# Designing a minibinder for a PIN domain-containing protein

The target is a PIN domain-containing protein from the Terrabacteria group.

Target sequence: MKVLLDTHTFIWWDSQPEQLSSDMVEFLTKPDTEKFVSVISLWEIQIKSQLGKLTLNQPLENIYQSQSQNFISFLGVTPSHIFKVGVLPFHHKDPFDRLLIAQAMTEGLTIVTRDKIFNLYEVPLLWI

Starting binder: MGWDDDDFPELLGVLERQLAENRAADSPDGEAQALMELLLQAMIAEAREYFKRLAARRARDGQ

In silico complex, binder last:
């Protein structure tokens, strides 16, 4: 299964896996689970850290490098993703979430998120 | 989790500063610079659309 972690799920997977159920951790650890994280999530984390709204336990570059070695594929942004966000129904305000939804729709990914606001969009979701 | 309403002016400011910096950069990769401009413009437009809707809601509620 190909999954896209939302930003908060990625933070938990990286540094607070106790916030994830044992079944979720088991699912994400399976070799058959292709885990994607968008570079948009890295960008959001960087901005929040710069604004003092998020504290990282190590530099973001180190998190990126270590998770690349931990079977995370980092998904880049294409013009198709950007154009898709502009035609999404405007259900909520978070532009980073909306771009993740656009990417998942374009790339055929299932979003791993606890946030129920994502249910307003026609995109596959997962939360164990 | 997400961004609070009070956070959006700061976010918009960061995005606008990054757009100005990207336009001013002497980048050897023009395609990457063009993609970054497109992305920043889209994200700024998303944030501005939210402010427009918030202002319209406050005008109805405050009047």
């Amino acid at each position: 299964m190909k999954v896209l972690l939302d930003t908060h799920t990625f933070i938990w997977w990286d540094s607070q896996p106790e916030q994830l159920s044992s079944d979720m951790v088991e699912f994400l650890t399976k070799p058959d689970t292709e885990k994607f994280v968008s570079v948009i999530s890295l960008w959001e984390i960087q901005i929040k850290s710069q604004l003092g709204k998020l504290t990282l336990n190590q530099p973001l570059e180190n998190i990126y490098q270590s998770q690349s070695q931990n079977f995370i594929s980092f998904l880049g942004v294409t013009p198709s993703h950007i154009f898709k966000v502009g035609v999404l129904p405007f259900h909520h305000k978070d532009p980073f979430d909306r771009l993740l939804i656009a990417q998942a729709m374009t790339e055929g990914l299932t979003i791993v998120t606890r946030d129920k606001i994502f249910n307003l969009y026609e995109v596959p979701l997962l939360w164990i | 989790m997400g961004w609070d309403d009070d956070d959006f002016p700061e976010l918009l400011g960061v995005l606008e500063r990054q757009l100005a910096e990207n336009r001013a950069a002497d980048s050897p990769d023009g395609e990457a610079q063009a993609l970054m401009e497109l992305l920043l413009q889209a994200m700024i437009a998303e944030a501005r659309e939210y402010f427009k809707r918030l202002a319209a809601r406050r005008a109805r509620d405050g009047q």

All structures and binding changes described here are computational predictions rather than experimental observations.

## The N-terminal loop and the hydrophobic center

Should a design with Met1→Phe and Leu39→Gly bind the target worse than the starting binder?

Yes, it is predicted to bind worse. In the binder's N-terminal loop, Met1 touches only target His8, while Phe1 also reaches Thr7, Ile11, Glu44, Lys48 and Leu54. On helix 2, however, Leu39 lies against target Ile40, Trp43 and Ile82, and glycine only grazes the last two. Uncovering that hydrophobic patch probably costs more than the ring can repay. Neither mutation is kept.

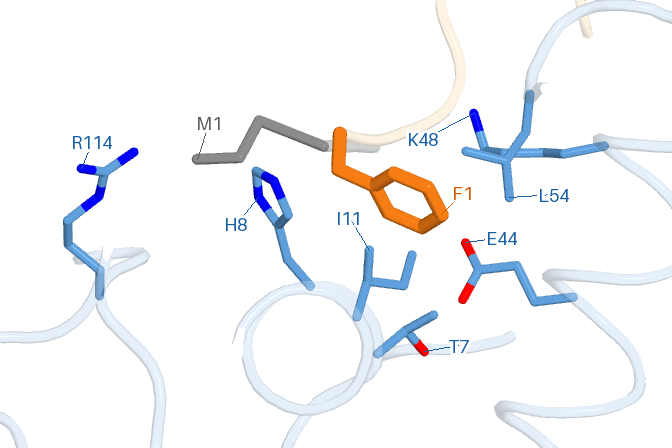
Met1→Phe near target His8, Glu44 and Lys48, with the old side chain gray, the new one orange and target residues blue. Dashes in these pictures mark polar contacts in a single prediction; the text counts only contacts that most of the models share.

Does a design with Leu35→Met and Met43→Phe, both on helix 2, bind more tightly than the starting binder?

No, its predicted binding is far weaker, and it is dropped. Met35 rests on target Pro79 as leucine does. Binder Phe43 retains methionine's contacts with target Trp43, Pro95 and Phe96 and adds Ile40 and Leu99. The contacts alone do not explain the loss, though a rigid ring may fit poorly where a flexible chain can adapt.

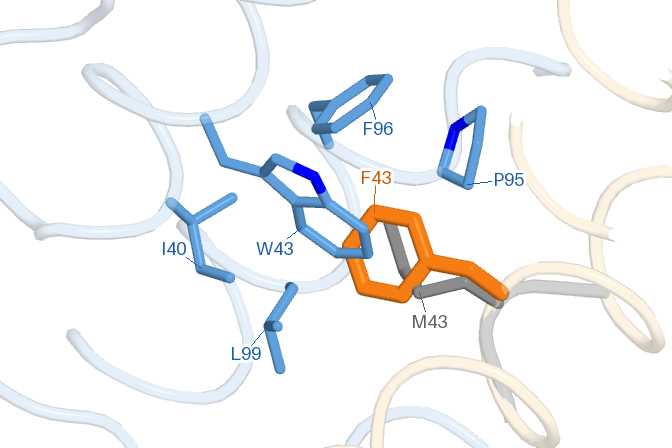
Met43→Phe among target Ile40, Trp43, Pro95, Phe96 and Leu99.

Do Trp3→Arg and Asp7→Trp make the binder hold the target more tightly or more loosely?

More loosely, by prediction, so the starting binder stays. Its loop residue Trp3 lies against target Ile47, Lys48, Leu51 and Phe96 and hydrogen-bonds to Glu44. Arg3 trades all this for a salt bridge with target Asp97. On helix 1, Trp7 covers much of the vacated surface but gives up the salt bridge to target Lys53, and binder Gly2, Asp5 and Phe8 also lose contacts. A tryptophan placed elsewhere apparently does not rebuild this network.

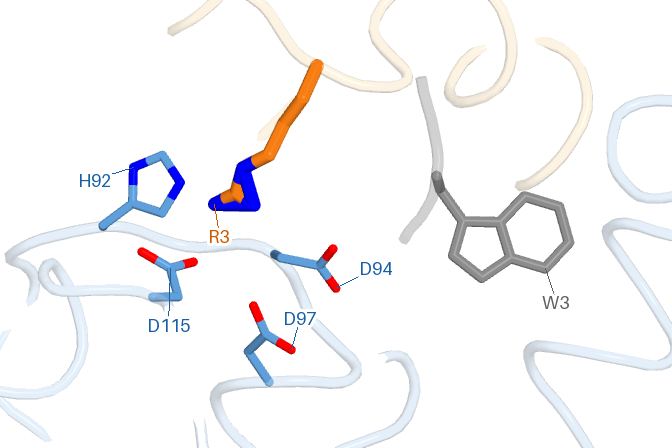
Trp3→Arg, with the old binder laid onto the new pose, near target His92, Asp94, Asp97 and Asp115.

## Along helix 1

How should a design with Leu11→Trp and Val14→Met rank against the starting binder?

Far below it in predicted binding, so it is set aside. Trp11 meets the same target residues as leucine, Ile47, Pro95 and Phe96, while Met14 adds target Gln50 to valine's Ile47 and Leu51. Despite new contacts with target His92 and Asp94 elsewhere, binder Trp3, Asp5 and Phe8 all lose their interactions with target Lys93. The added bulk may shift the helix out of place.

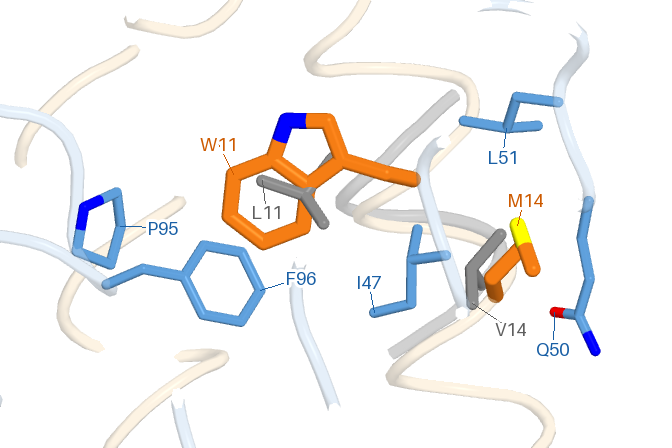
Leu11→Trp and Val14→Met beside target Ile47, Gln50, Leu51, Pro95 and Phe96.

Should Met1→Phe with Leu15→Phe give worse binding than the starting sequence?

No, this design is expected to bind better. Phe1 extends from target His8 to Thr7, Ile11, Glu44 and Lys48. Where binder Leu15 touches only target Trp43, Phe15 also reaches Phe96, plausibly linking the two aromatic side chains into a cluster. Either mutation could contribute, and both carry forward in what is now the best design so far.

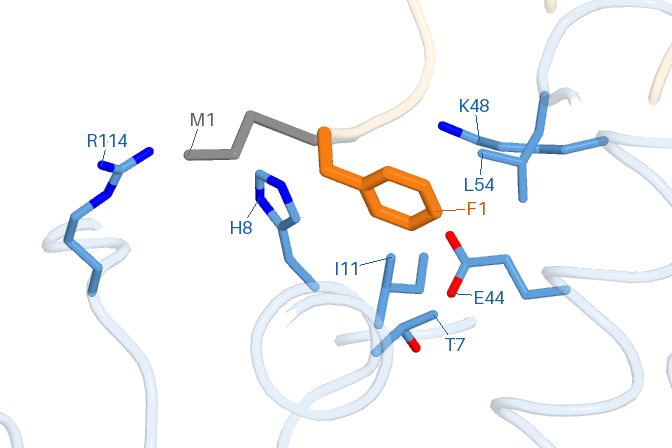
Met1→Phe beside target Thr7, His8, Ile11, Glu44 and Lys48.

Does a design with Glu10→Trp and Phe15→Met bind more tightly than the best design so far?

No, it is modelled to bind much less tightly and is discarded. Trp10 stays against target Leu51 but cannot form glutamate's salt bridge with target Lys53. Met15 keeps target Trp43 and loses Phe96. A charge pair and an aromatic contact disappear together, so their shares of the loss cannot be separated.

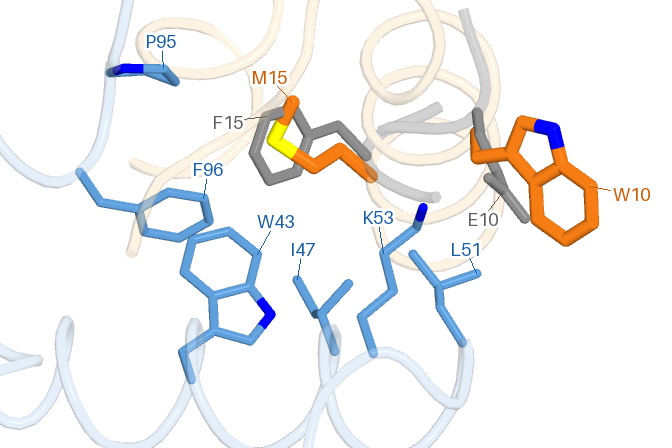
Phe15→Met and Glu10→Trp with target Trp43, Leu51, Lys53 and Phe96.

## The edges of the interface

Do Leu35→Tyr and Tyr50→Trp, far apart on helix 2, tighten or loosen binding relative to the best design so far?

They are predicted to loosen it greatly, and neither is kept. Tyr35 leaves target Pro79 for Val77 and Thr78, hydrogen-bonding to the Val77 backbone. Trp50 retains target Lys93 but exchanges Phe90 for Pro95. Binder Leu39 also loses target Ile40, suggesting that the larger rings disturb how the helix sits.

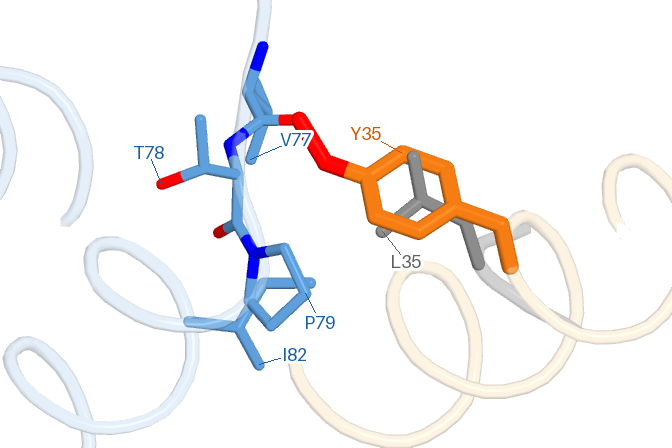
Leu35→Tyr near target Val77, Thr78, Pro79 and Ile82.

Where does a design with Phe1→Met and Asp7→Glu rank against the best design so far?

About level in computed binding, so it is not adopted. Here Met1 covers the same target patch as phenylalanine, adding Ile45 and a backbone hydrogen bond to His8. Glu7 preserves aspartate's salt bridge with target Lys53. This hints that Phe15 matters more than Phe1 in the earlier gain, although Glu7 could be masking a loss.

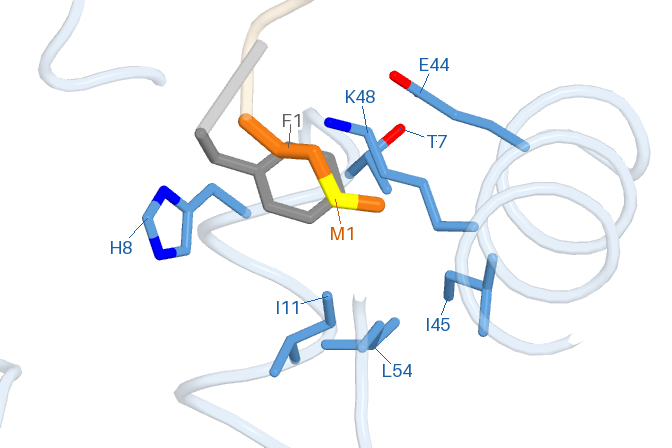
Phe1→Met among target Thr7, His8, Ile11, Glu44, Ile45 and Lys48.

Should a design with Glu10→Arg and Glu46→Leu bind worse than the best design so far?

Yes, the prediction is worse, and both glutamates stay. Arg10 gains a hydrogen bond to the backbone of target Leu51 but forfeits the salt bridge with Lys53. On helix 2, Leu46 touches target Val85, Pro95 and Arg98, but cannot pair with the arginine's charge as Glu46 does. These basic target residues seem to prefer acidic partners.

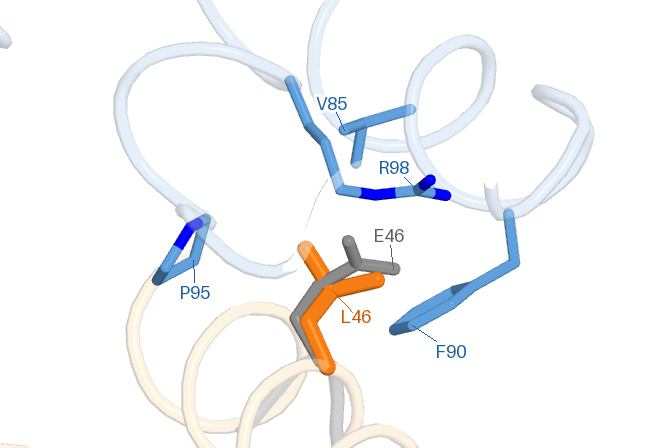
Glu46→Leu beside target Val85, Phe90, Pro95 and Arg98.

## Around target Trp43 and Ile82

Do Phe15→Ile and Leu35→Gly give tighter binding than the best design so far?

No, predicted binding is far looser, and the pair is dropped. Ile15 touches target Trp43 but misses Phe96, just as leucine and methionine do. Gly35 loses leucine's hold on target Pro79 and finds no lasting replacement. Each helix gives up hydrophobic contact, and both losses may matter.

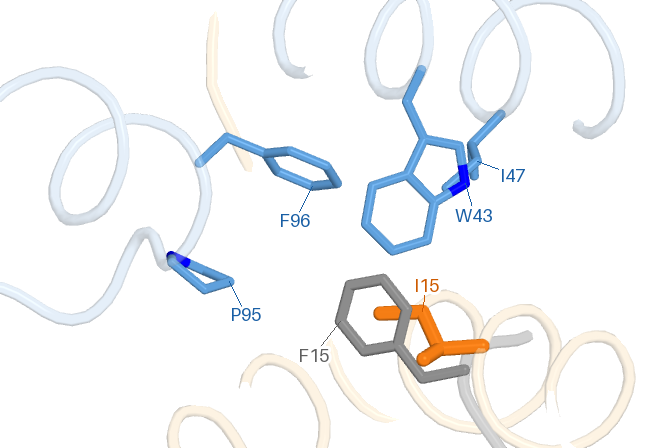
Phe15→Ile with target Trp43, Ile47, Pro95 and Phe96.

Is a design with Phe1→Met and Leu39→Ala a tighter or looser binder than the best design so far?

A looser one, as computed, so it is not kept. Met1 makes backbone hydrogen bonds to target His8 and Lys48, but its packing shrinks to His8. Ala39 loses target Ile40 and scarcely reaches Trp43 and Ile82. Since Met1 is tolerated alongside Glu7, and the Gly39 design also falls behind, shortening Leu39 is the likelier cause.

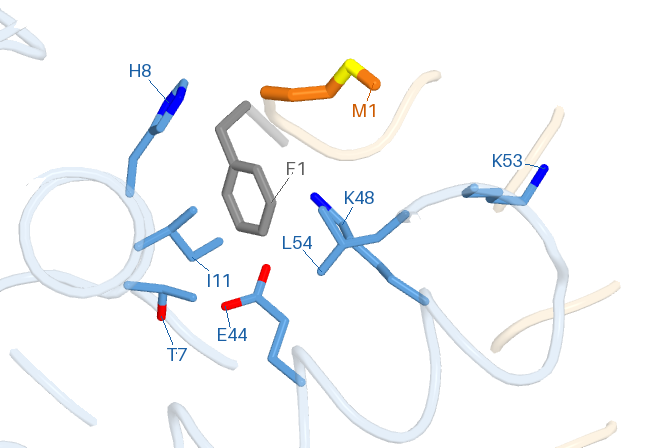
Phe1→Met near target His8, Glu44, Lys48 and Leu54.

How does a design with Gln18→Glu and Ala42→Tyr rank against the best design so far?

Below it in predicted binding, and it goes no further. On helix 1, Glu18 keeps glutamine's hydrogen bond to target Trp43. On helix 2, Ala42 only brushes target Ile82, whereas Tyr42 reaches Val85 and Leu99 and hydrogen-bonds to the Pro95 backbone. These contacts do not account for the decline; burying a charge or crowding in a ring might.

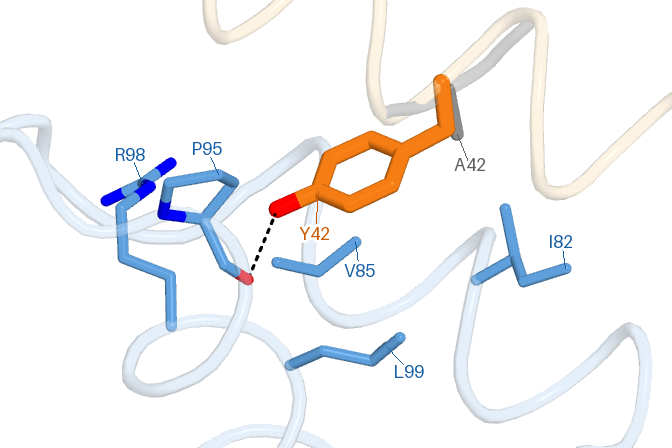
Ala42→Tyr among target Ile82, Val85, Pro95, Arg98 and Leu99.

## Around target Lys93 and Phe96

Should Phe8→Trp with Tyr50→Asp give worse binding than the best design so far?

Yes, worse binding is expected, and neither mutation stays. On helix 1, Trp8 keeps phenylalanine's contacts with target Lys93 and Pro95 and adds Asp94. Asp50 loses target Phe90 and touches Lys93 without forming a salt bridge. Removing a ring from beside the lysine's hydrocarbon chain may be costly, though the bulkier Trp8 could also be responsible.

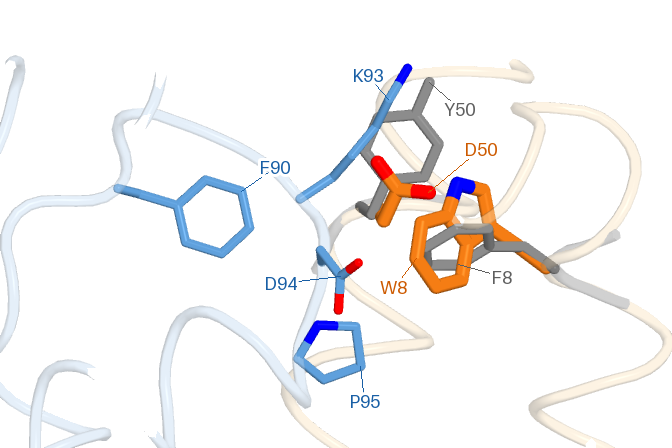
Phe8→Trp and Tyr50→Asp near target Phe90, Lys93, Asp94 and Pro95.

Does a design with Asp7→Glu and Tyr50→Phe bind more tightly than the best design so far?

Yes, it is predicted to bind more tightly, and both mutations carry forward. Glu7 maintains the salt bridge with target Lys53 through a longer side chain, and Phe50 stays on target Lys93 while losing Phe90. Binder Trp3 gains target Lys53, and binder Leu11 loses target Ile47. The contacts offer no clear explanation. Glu7 also appears in the design that ranks level, so shedding tyrosine's hydroxyl may be what helps, but neither mutation is tested alone.

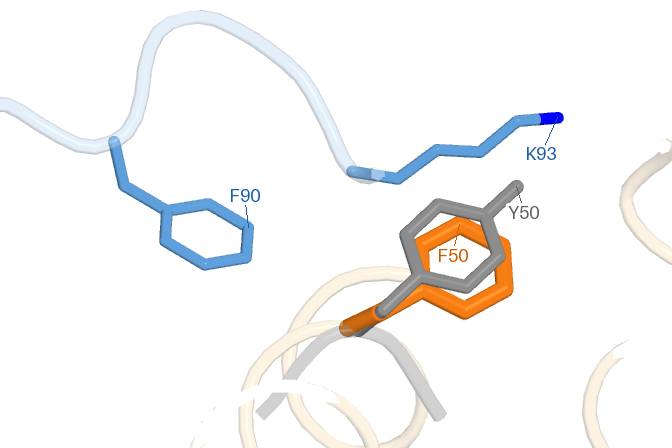
Tyr50→Phe beside target Phe90 and Lys93.

Do Phe15→Arg and Phe50→Tyr tighten or loosen binding compared with the best design so far?

The prediction is much looser binding, so both are rejected. No reliable bound structure emerges, leaving the new contacts unknown. Tyr50 is compatible with earlier designs, which points toward Arg15: it would put a charge where phenylalanine lies against target Trp43 and Phe96.

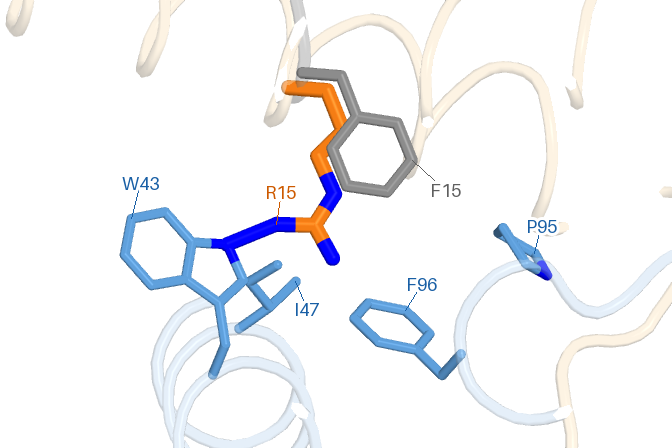
Phe15→Arg with target Trp43, Ile47, Pro95 and Phe96.

## The patches at target His8 and Phe83

Where should a design with Phe1→Glu and Leu38→Val rank against the best design so far?

Far below it in modelled binding, so it is not adopted. Glu1 forms backbone hydrogen bonds and a salt bridge with target Arg114, but abandons the ring's broad packing around target His8 and sits near the like-charged Asp115. On helix 2, Val38 keeps target Ile82 while losing Pro79 and Phe83. The new polar contacts probably cannot offset lost packing at both sites.

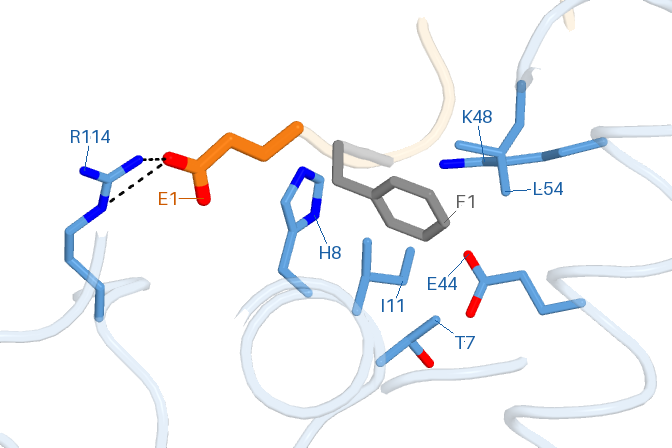
Phe1→Glu near target Thr7, His8, Glu44, Lys48 and Arg114.

## The whole interface

The best design overall carries Met1→Phe, Asp7→Glu, Leu15→Phe and Tyr50→Phe. It is predicted to bind far better than the starting binder, and its interface is modelled with confidence.

Final binder: FGWDDDEFPELLGVFERQLAENRAADSPDGEAQALMELLLQAMIAEAREFFKRLAARRARDGQ

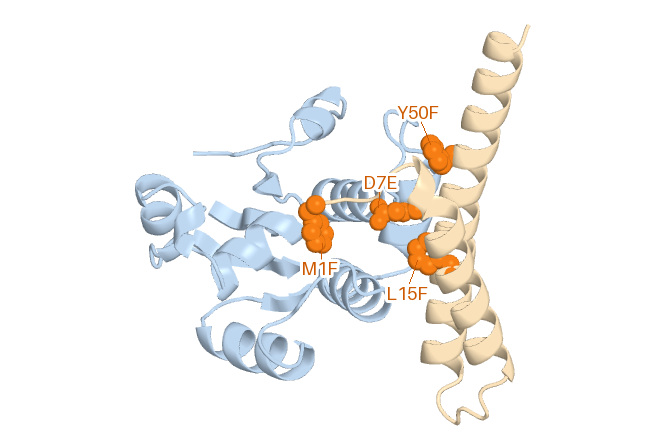
The final complex, with the target pale blue, the binder pale orange and side chains that differ from the start as orange spheres.

The predictions favor a closely fitted hydrophobic face over target Trp43, Ile47, Ile82 and Phe96. On the binder, that means an aromatic Phe15, moderately sized Leu11 and Val14, a flexible Met43, and leucines at positions 35, 38 and 39. In the loop, Trp3 supplies both packing and a hydrogen bond, while position 1 suits phenylalanine or methionine.

Around this center, they favor acidic binder side chains facing the target's basic ones: Asp5 toward Lys93, Glu7 and Glu10 toward Lys53, and Glu46 toward Arg98. The best design also places Phe8 and Phe50 against target Lys93, and a neutral Gln18 against target Trp43.

Because the mutations come in pairs, these preferences remain inferences. Taken together, the predictions argue against trimming the helix 2 leucines, removing the salt bridges, putting charges at binder positions 1, 3 or 15, and adding large rings at positions 11, 35, 42 or 43, even when those rings touch more of the target.